User: The target is ferrous iron transport protein A from Bacillota.

Target sequence: MEGNLDREPETATLSDLRLGQTGVMRSVNATGMVRNRLLDLGFLPGTRVTAVRRAPLGDPTAYRVRGAVLALRHEDASRVIAEPIPDLHMEAKQC

Starting nanobody, numbered sequentially along the chain: EVQLVESGGGLVQAGGSLRLSCAASGRTSRTNAMGWFRQAPGKERTFVARIYWYVDLTYYADSVKGRFTISRDNAKNTVYLQMNSLKPEDTAIYYCAAKSPNPYYPNQYYWGQGTQVTVSS

Co-folded model of the target and the binder:
């Protein structure tokens, strides 16, 4: 028994990814230049994204999308909905 | 750092309503989500509700869905929890929480001091 009925859901934004963690993009709630840059990279639902490094002060974060690297500030990354892929579930699902 | 101050707790009869407020100060521009947790006496702290700051996402624990509503006022950096149809089982210390902008632990929270909610029958 897990001991509680009320668990925090895992649904997250891109900014919730830990370094090295991969997520699956769901939607972009951004406008202007950030939106245009994401569209130029072919940003689509179902596209995988990985947080690959962060600047020394913790912002911006570099994300790998379709082989390209895109740096996003925390506020902009927080406007992108992405579901984290757990390591255990990723192994089970990718085969 | 982010500082959180809760208010609005108190004593209310079952079936009644309360509205909790949580004002955030400090580096609030780096918080992507805020929410509420609660802790009943002798029990572990459990999730109540979460609202994302930059996207239109809200989440509720099953035990409060349909009775509680989380909302935000971006201009005041404040999150609210409207609690309706209160039950004695809702009695707890309610804690405001903000997700930390820590680059290595993005899912850790800053916590408020808590506000007591007591629901009498």
């Amino acid at each position: 028994m897990e001991g509680n009925l009320d668990r925090e859901p895992e649904t997250a934004t891109l900014s919730d990814l830990r370094l090295g963690q991969t997520g699956v993009m769901r939607s972009v709630n951004a406008t202007g230049m950030v939106r245009n840059r994401l569209l130029d990279l072919g940003f689509l639902p179902g596209t995988r994204v990985t947080a690959v490094r962060r600047a020394p002060l913790g912002d911006p974060t570099a994300y790998r999308v379709r082989g390209a690297v895109l740096a996003l500030r925390h506020e902009d990354a927080s406007r992108v909905i992405a579901e984290p892929i757990p390591d255990l579930h990723m192994e089970a699902k990718q085969c | 750092e982010v500082q959180l101050v809760e208010s609005g707790g108190g004593l209310v009869q079952a079936g009644g309503s309360l509205r909790l407020s949580c004002a955030a100060s400090g580096r609030t521009s780096r918080t992507n989500a805020m929410g509420w947790f609660r802790q009943a006496p002798g029990k572990e702290r459990t999730f109540v509700a979460r609202i994302y700051w930059y996207v239109d996402l809200t989440y509720y624990a099953d035990s409060v869905k349909g009775r509680f509503t989380i909302s935000r006022d971006n201009a005041k950096n404040t999150v609210y929890l409207q609690m309706n149809s209160l039950k004695p089982e809702d009695t707890a210390i309610y804690y405001c929480a903000a997700k930390s902008p820590n680059p290595y632990y993005p899912n850790q929270y800053y916590w408020g001091q808590g506000t007591q909610v007591t629901v009498s029958s």

All structures and binding effects here are predictions from computer-built interfaces, not measurements.

The first trial mutates the binder's alanine 33 to serine, lysine 99 to arginine and asparagine 102 to aspartate. What happens?

Reply: Ala33 in CDR1 has no lasting contact. In CDR3, Lys99 forms a salt bridge with target Asp16, and Asn102 grazes target Arg54. The combination is predicted to be beneficial and becomes the reference. Ser33 stays free, Arg99 keeps the bridge and packs against Asp16, and Asp102 gains packing and a salt bridge with Arg54. Better charge pairing probably helps, though no mutation is tested alone.

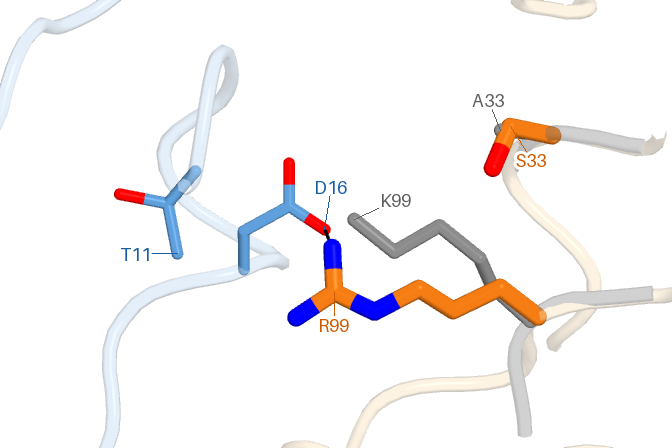
Lysine 99 to arginine and alanine 33 to serine near target Thr11 and Asp16, with old side chains gray, new ones orange and target residues blue. Only one of the repeated predictions is pictured each time, with dashes for its possible hydrogen bonds; the text counts only contacts that most of the models share.

User: What about tyrosine 54 to tryptophan with aspartate 56 to leucine, both in CDR2?

Reply: Tyr54 lies against the target's helical Glu75, Ser78 and Arg79, and its backbone hydrogen-bonds to target Asn29, which Asp56 only brushes. The modelled interface deteriorates sharply, leaving no reliable pose. The larger ring may fit poorly, or leucine may disturb the loop.

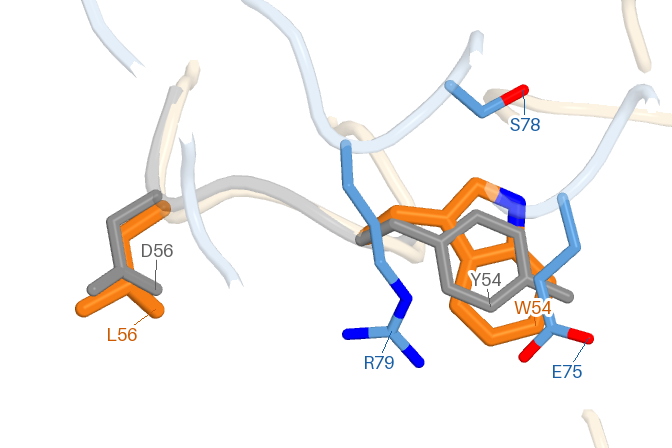
Tyrosine 54 to tryptophan and aspartate 56 to leucine, overlaid on the earlier pose by target Glu75, Ser78 and Arg79.

User: And arginine 30 to leucine with valine 55 to histidine?

Reply: Arg30 in CDR1 pairs with target Asp59 and hydrogen-bonds to Gly58 and His74, while Val55 rests on target Arg79 and Ile81. These mutations are predicted to be strongly deleterious, and the binder cannot be placed with confidence. Leucine cannot form a salt bridge, and histidine may be too bulky or polar beside Ile81.

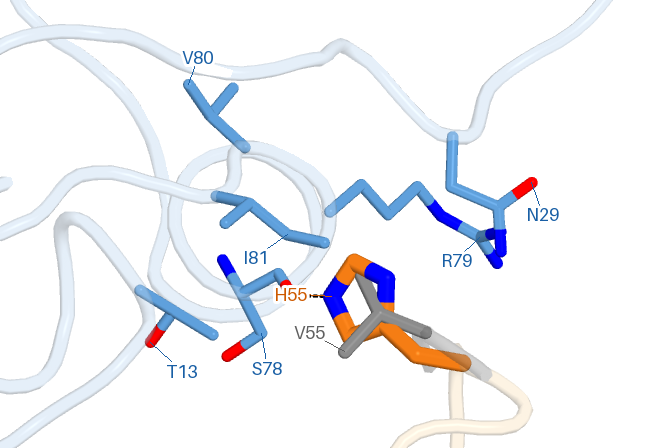
Valine 55 to histidine, with target Asn29, Arg79 and Ile81.

User: How do tyrosine 54 to alanine and proline 101 to serine fare?

Reply: Tyr54 covers the target's Glu75, Ser78 and Arg79, and Pro101 in CDR3 sits against target Ser15 and Asp16. The prediction is heavily deleterious, with no dependable pose. Removing both rings plausibly costs packing surface and loosens CDR3.

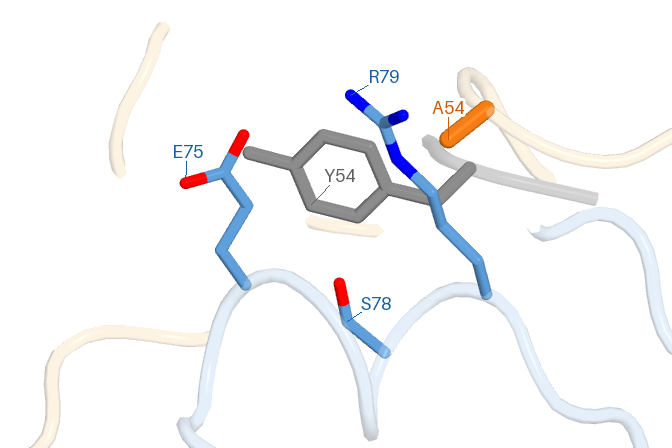
Tyrosine 54 to alanine, facing target Glu75, Ser78 and Arg79.

User: Suppose we take valine 55 to threonine and aspartate 56 to glutamate?

Reply: Val55 contacts target Arg79 and Ile81, and Asp56 skims target Asn29. The modelled interface deteriorates severely, and no convincing pose emerges. Threonine resembles valine in shape, but its hydroxyl may not suit this nonpolar contact; the longer glutamate could also be responsible.

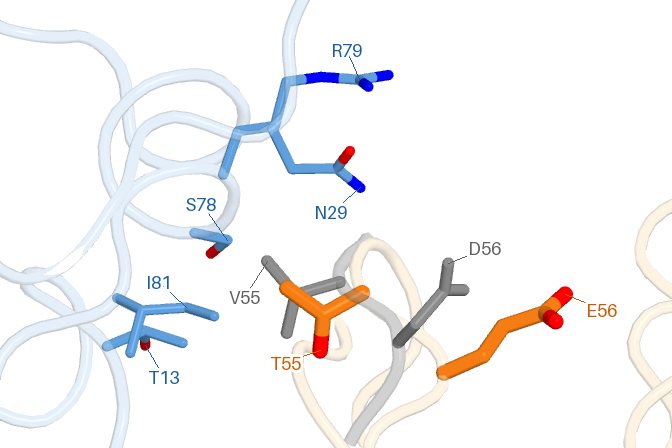
Valine 55 to threonine and aspartate 56 to glutamate, overlaid on the earlier pose near target Asn29, Arg79 and Ile81.

User: What comes of threonine 31 to isoleucine and tyrosine 104 to serine?

Reply: Thr31 in CDR1 grazes target His74, and Tyr104 in CDR3 leans on target Leu19 and Arg54. The modelled interface improves, and both mutations enter the reference. Ile31 makes no stable contact, but Ser104 hydrogen-bonds to Arg54. The binder's Arg30 gains a hydrogen bond to target His74 and loses that to Gly58. A small polar residue may suit the surroundings of Arg54, though isoleucine could contribute indirectly.

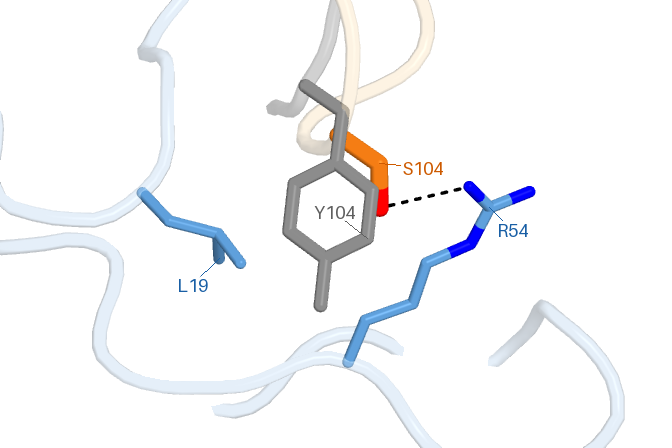
Tyrosine 104 to serine, beside target Leu19 and Arg54.

User: Next, serine 29 to alanine, asparagine 32 to lysine and serine 104 to alanine?

Reply: Ser29 hardly reaches target His74, Asn32 hydrogen-bonds to target Thr13, Ser15 and Asp16, and Ser104 bonds to target Arg54. The set is predicted to be highly deleterious, yielding no trustworthy pose. Lysine probably cannot reproduce asparagine's compact network, even with an acid nearby, and alanine lacks serine's hydroxyl.

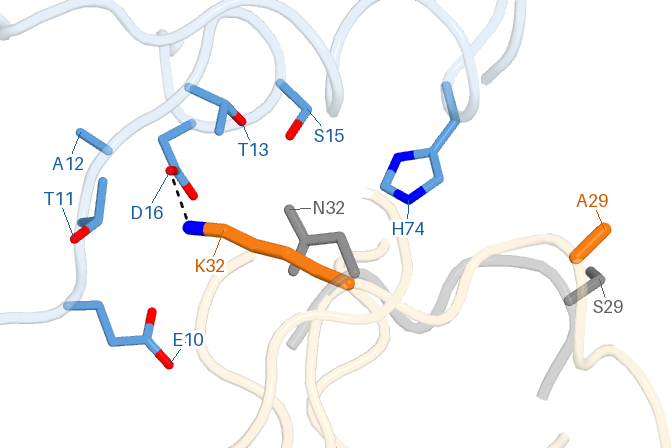
Asparagine 32 to lysine and serine 29 to alanine, with target Thr13, Ser15, Asp16 and His74.

User: What about tyrosine 52 to phenylalanine, tyrosine 59 to tryptophan and serine 104 to asparagine?

Reply: In CDR2, Tyr52 hydrogen-bonds to the backbone of target Thr11 and packs against Thr13 and Ile81, while Tyr59 covers target Pro9 and Thr11. Ser104 bonds to target Arg54. Here the modelled interface deteriorates. Phe52 contacts target Ala12, Asn29 and Ile81, Trp59 contacts Pro9 and Ala12, and Asn104 is unengaged. The remaining packing apparently cannot offset the lost hydrogen bonds.

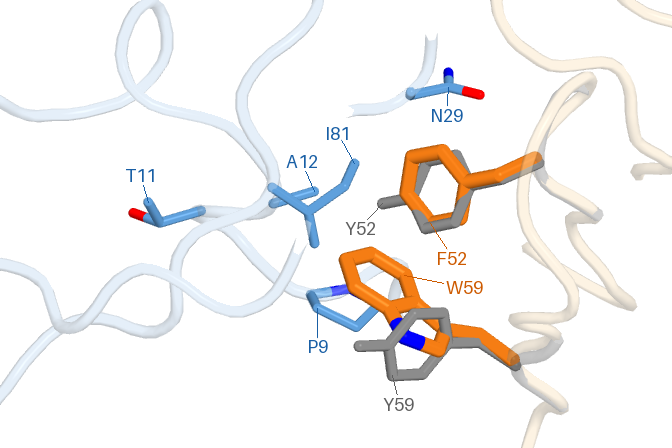
Tyrosine 52 to phenylalanine and tyrosine 59 to tryptophan, with the old binder overlaid on the new pose near target Pro9, Thr11, Ala12 and Ile81.

User: And arginine 30 to glutamine with proline 103 to valine?

Reply: Arg30 packs against and hydrogen-bonds to target His74, but lies near the like-charged target Arg54. Pro103 rests on target Leu19 and Thr61, bonding backbone to backbone with Leu19. The pair is predicted to be deleterious. Gln30 keeps the packing and backbone bond to His74 but loses the side-chain bond, and Val103 contacts Arg54 instead. These losses seem to outweigh any relief of repulsion.

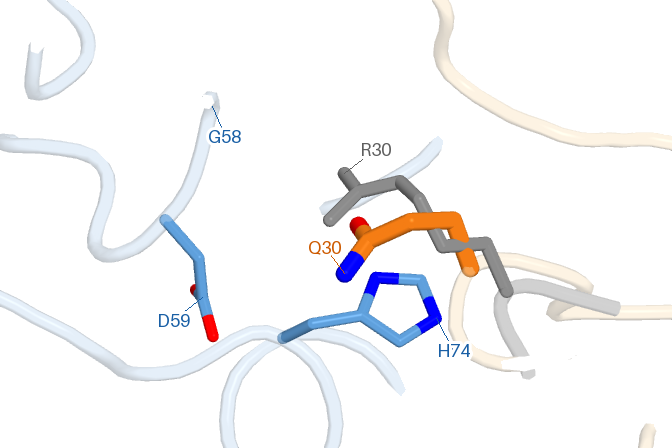
Arginine 30 to glutamine, near target Gly58, Asp59 and His74.

User: What do tryptophan 53 to valine and aspartate 56 to proline do?

Reply: Neither CDR2 residue has a persistent target contact in the reference. The modelled interface improves greatly, making this the new reference. Val53 stays free, while Pro56 packs against target Asn29. Elsewhere, the binder's Arg50 and Tyr52 gain hydrogen bonds to the backbone of target Pro9 and Ala12, respectively, and Arg30 regains its bridge to target Asp59. Proline may stiffen CDR2 in a favorable shape, though removing tryptophan could matter too.

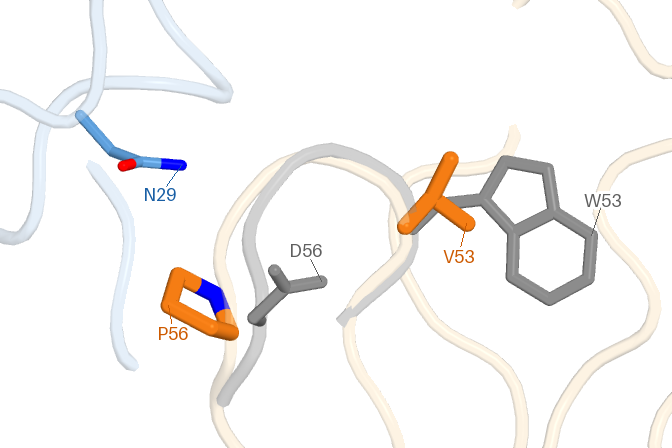
Aspartate 56 to proline and tryptophan 53 to valine, with target Asn29.

User: How about serine 29 to asparagine and tyrosine 52 to histidine?

Reply: Ser29 is unengaged, whereas Tyr52 packs against target Ala12 and Thr13 and bonds to the Ala12 backbone. The predicted effect is deleterious. Asn29 only brushes target His74, His52 scarcely reaches Thr13, and the binder's Tyr54 and Pro56 lose their contacts with target Asn29. Histidine is probably too short to stand in for tyrosine.

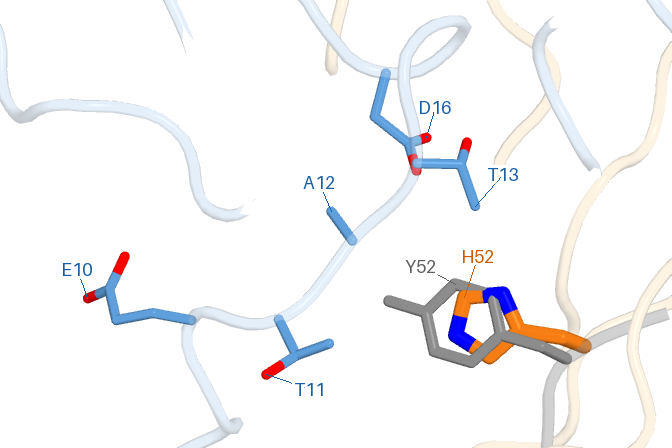
Tyrosine 52 to histidine, alongside target Thr11, Ala12 and Thr13.

User: What happens with arginine 99 to alanine and aspartate 102 to asparagine?

Reply: Arg99 forms a salt bridge with target Asp16, and Asp102 with target Arg54. Neutralizing them is predicted to be strongly deleterious, and no credible pose remains. The starting design has a confident-looking role for neither alanine nor a bridge at 102, but it does pair Lys99 with Asp16, so losing both bridges together is the likely problem.

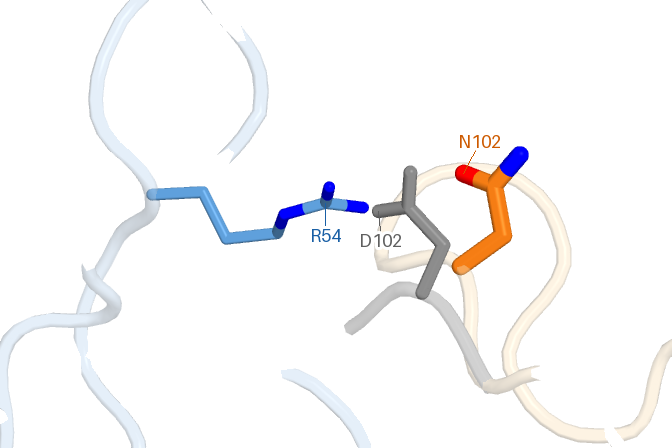
Aspartate 102 to asparagine, opposite target Arg54.

User: And aspartate 102 to glycine with proline 106 to serine?

Reply: Asp102 packs and pairs with target Arg54, while Pro106 grazes target Arg18. The modelled interface deteriorates markedly. Gly102 only skims target Arg54 and Gly58, and Ser106 has no lasting contact. Besides removing the salt bridge, the mutations probably make CDR3 more flexible.

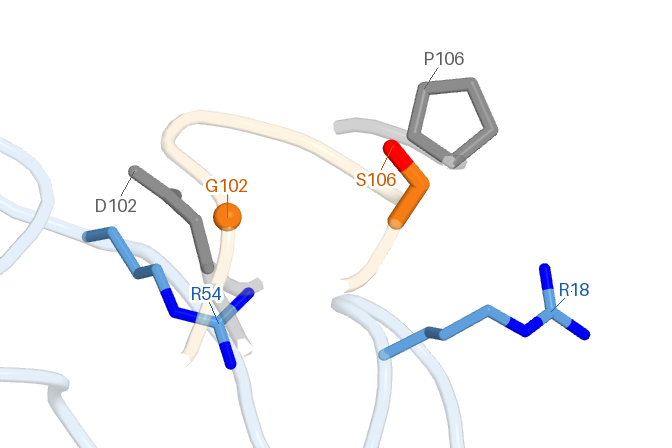
Aspartate 102 to glycine and proline 106 to serine, near target Arg18 and Arg54.

User: What if aspartate 102 to glycine comes with serine 104 to tyrosine?

Reply: Asp102 holds target Arg54, and Ser104 now just brushes target Leu19 and Arg54. A large deterioration of the modelled interface follows. Neither new residue engages the target, and the binder's Arg30, Asn32 and Tyr52 lose hydrogen bonds. The glycine shared with the previous trial points toward the missing aspartate, without isolating it.

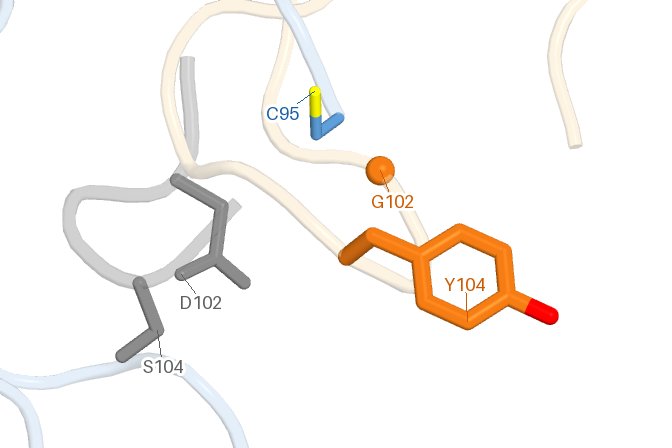
Aspartate 102 to glycine and serine 104 to tyrosine, with the old binder overlaid on the new pose and target Cys95 drawn.

User: How do tyrosine 52 to tryptophan, aspartate 102 to proline and tyrosine 105 to leucine fare?

Reply: Tyr52 engages target Ala12 and Thr13, Asp102 pairs with target Arg54, and Tyr105 lightly touches target Arg18 and Arg54. Together they are predicted to be very deleterious. Trp52 packs against target Pro9 and Ala12 and hydrogen-bonds to Asp16, but Pro102 hardly meets Arg54 and Leu105 is free. Tryptophan's contacts apparently cannot compensate for losses that include the salt bridge.

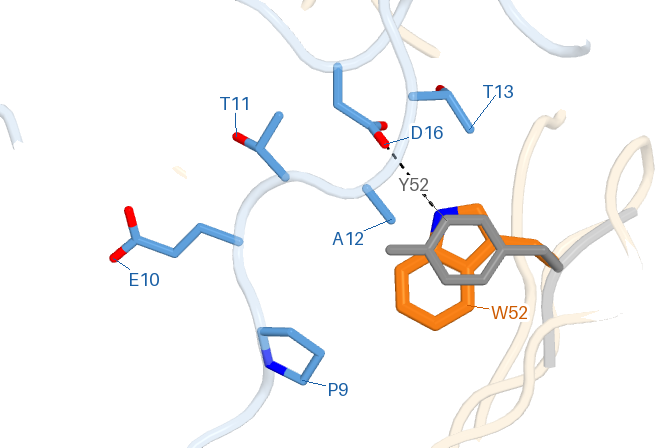
Tyrosine 52 to tryptophan, with target Pro9, Ala12, Thr13 and Asp16.

User: What about proline 101 to asparagine, proline 103 to glutamine and glutamine 108 to asparagine?

Reply: Pro101 lies against target Ser15, Asp16 and His74. Pro103 contacts target Arg18, Leu19 and Thr61, with a backbone bond to Leu19, and Gln108 grazes target Asp16 and Arg18. The modelled interface deteriorates substantially. Asn101 keeps only His74, and the other new residues make no stable contact. The prolines likely supply both packing and loop shape.

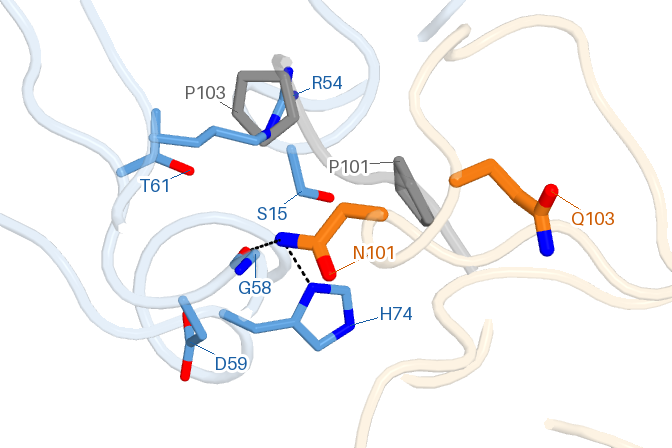
Proline 103 to glutamine and proline 101 to asparagine, with the old binder overlaid on the new pose near target Ser15, Thr61 and His74.

User: And tyrosine 54 to methionine, arginine 99 to histidine and proline 103 to lysine?

Reply: Tyr54 covers the target's Glu75, Ser78 and Arg79, Arg99 pairs with target Asp16, and Pro103 sits on target Arg18, Leu19 and Thr61. The result is predicted to be severely deleterious, with no reliable pose. Methionine lacks the flat ring, histidine is mostly uncharged, and lysine may repel Arg18; any could contribute.

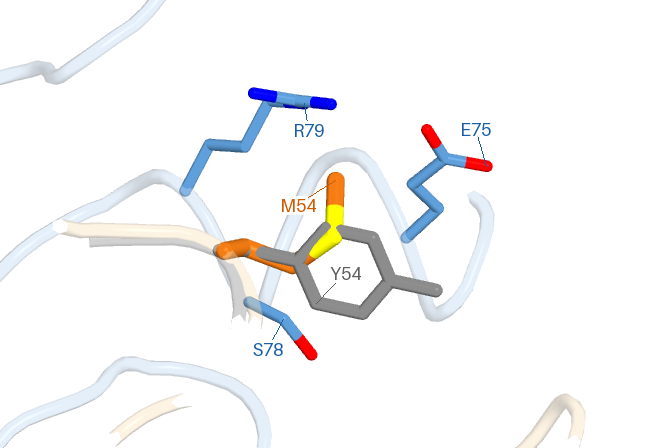
Tyrosine 54 to methionine, overlaid on the earlier pose by target Glu75, Ser78 and Arg79.

User: Which design is best overall, and what does this target want?

Reply: The best is the reference from trial 10, which also carries the mutations of trials 1 and 6. Its modelled interface is confident and greatly improved over the start.

Final sequence: EVQLVESGGGLVQAGGSLRLSCAASGRTSRINSMGWFRQAPGKERTFVARIYVYVPLTYYADSVKGRFTISRDNAKNTVYLQMNSLKPEDTAIYYCAARSPDPSYPNQYYWGQGTQVTVSS

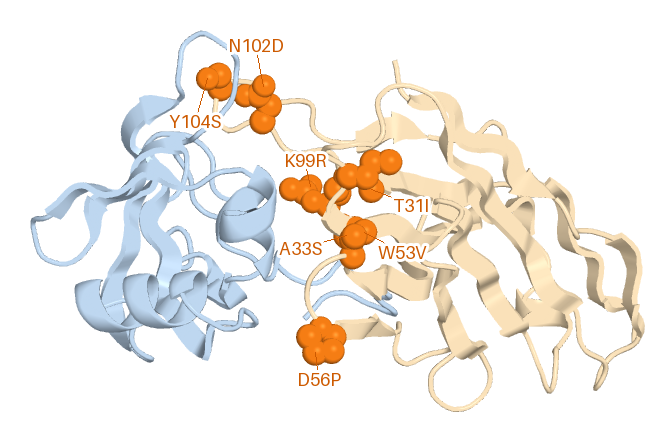
The whole final complex, with the target pale blue, the binder pale orange and side chains differing from the start as orange spheres.

The predictions favor complementary charges: binder Arg99 against target Asp16, Asp102 against Arg54, Arg30 against Asp59 and Arg50 against Glu8. They also favor a compact hydrogen-bonding residue, Asn32, facing target Thr13, Ser15 and Asp16.

In CDR2, they favor Tyr52 reaching the target backbone at Ala12, Tyr54 on the helix around Ser78, nonpolar Val55 by Ile81 and Pro56 by Asn29. In CDR3, they favor packing from Pro101 and Pro103, with a small polar residue at 104. The binder's Phe47, Tyr59 and Tyr109 add aromatic packing along the target's N-terminal loop.

Because mutations came in groups, individual roles remain inferences. The predictions argue against neutralizing the salt bridges, replacing Tyr52, Tyr54 or the contacting CDR3 prolines, and putting a polar residue at 55 or a long one at 32.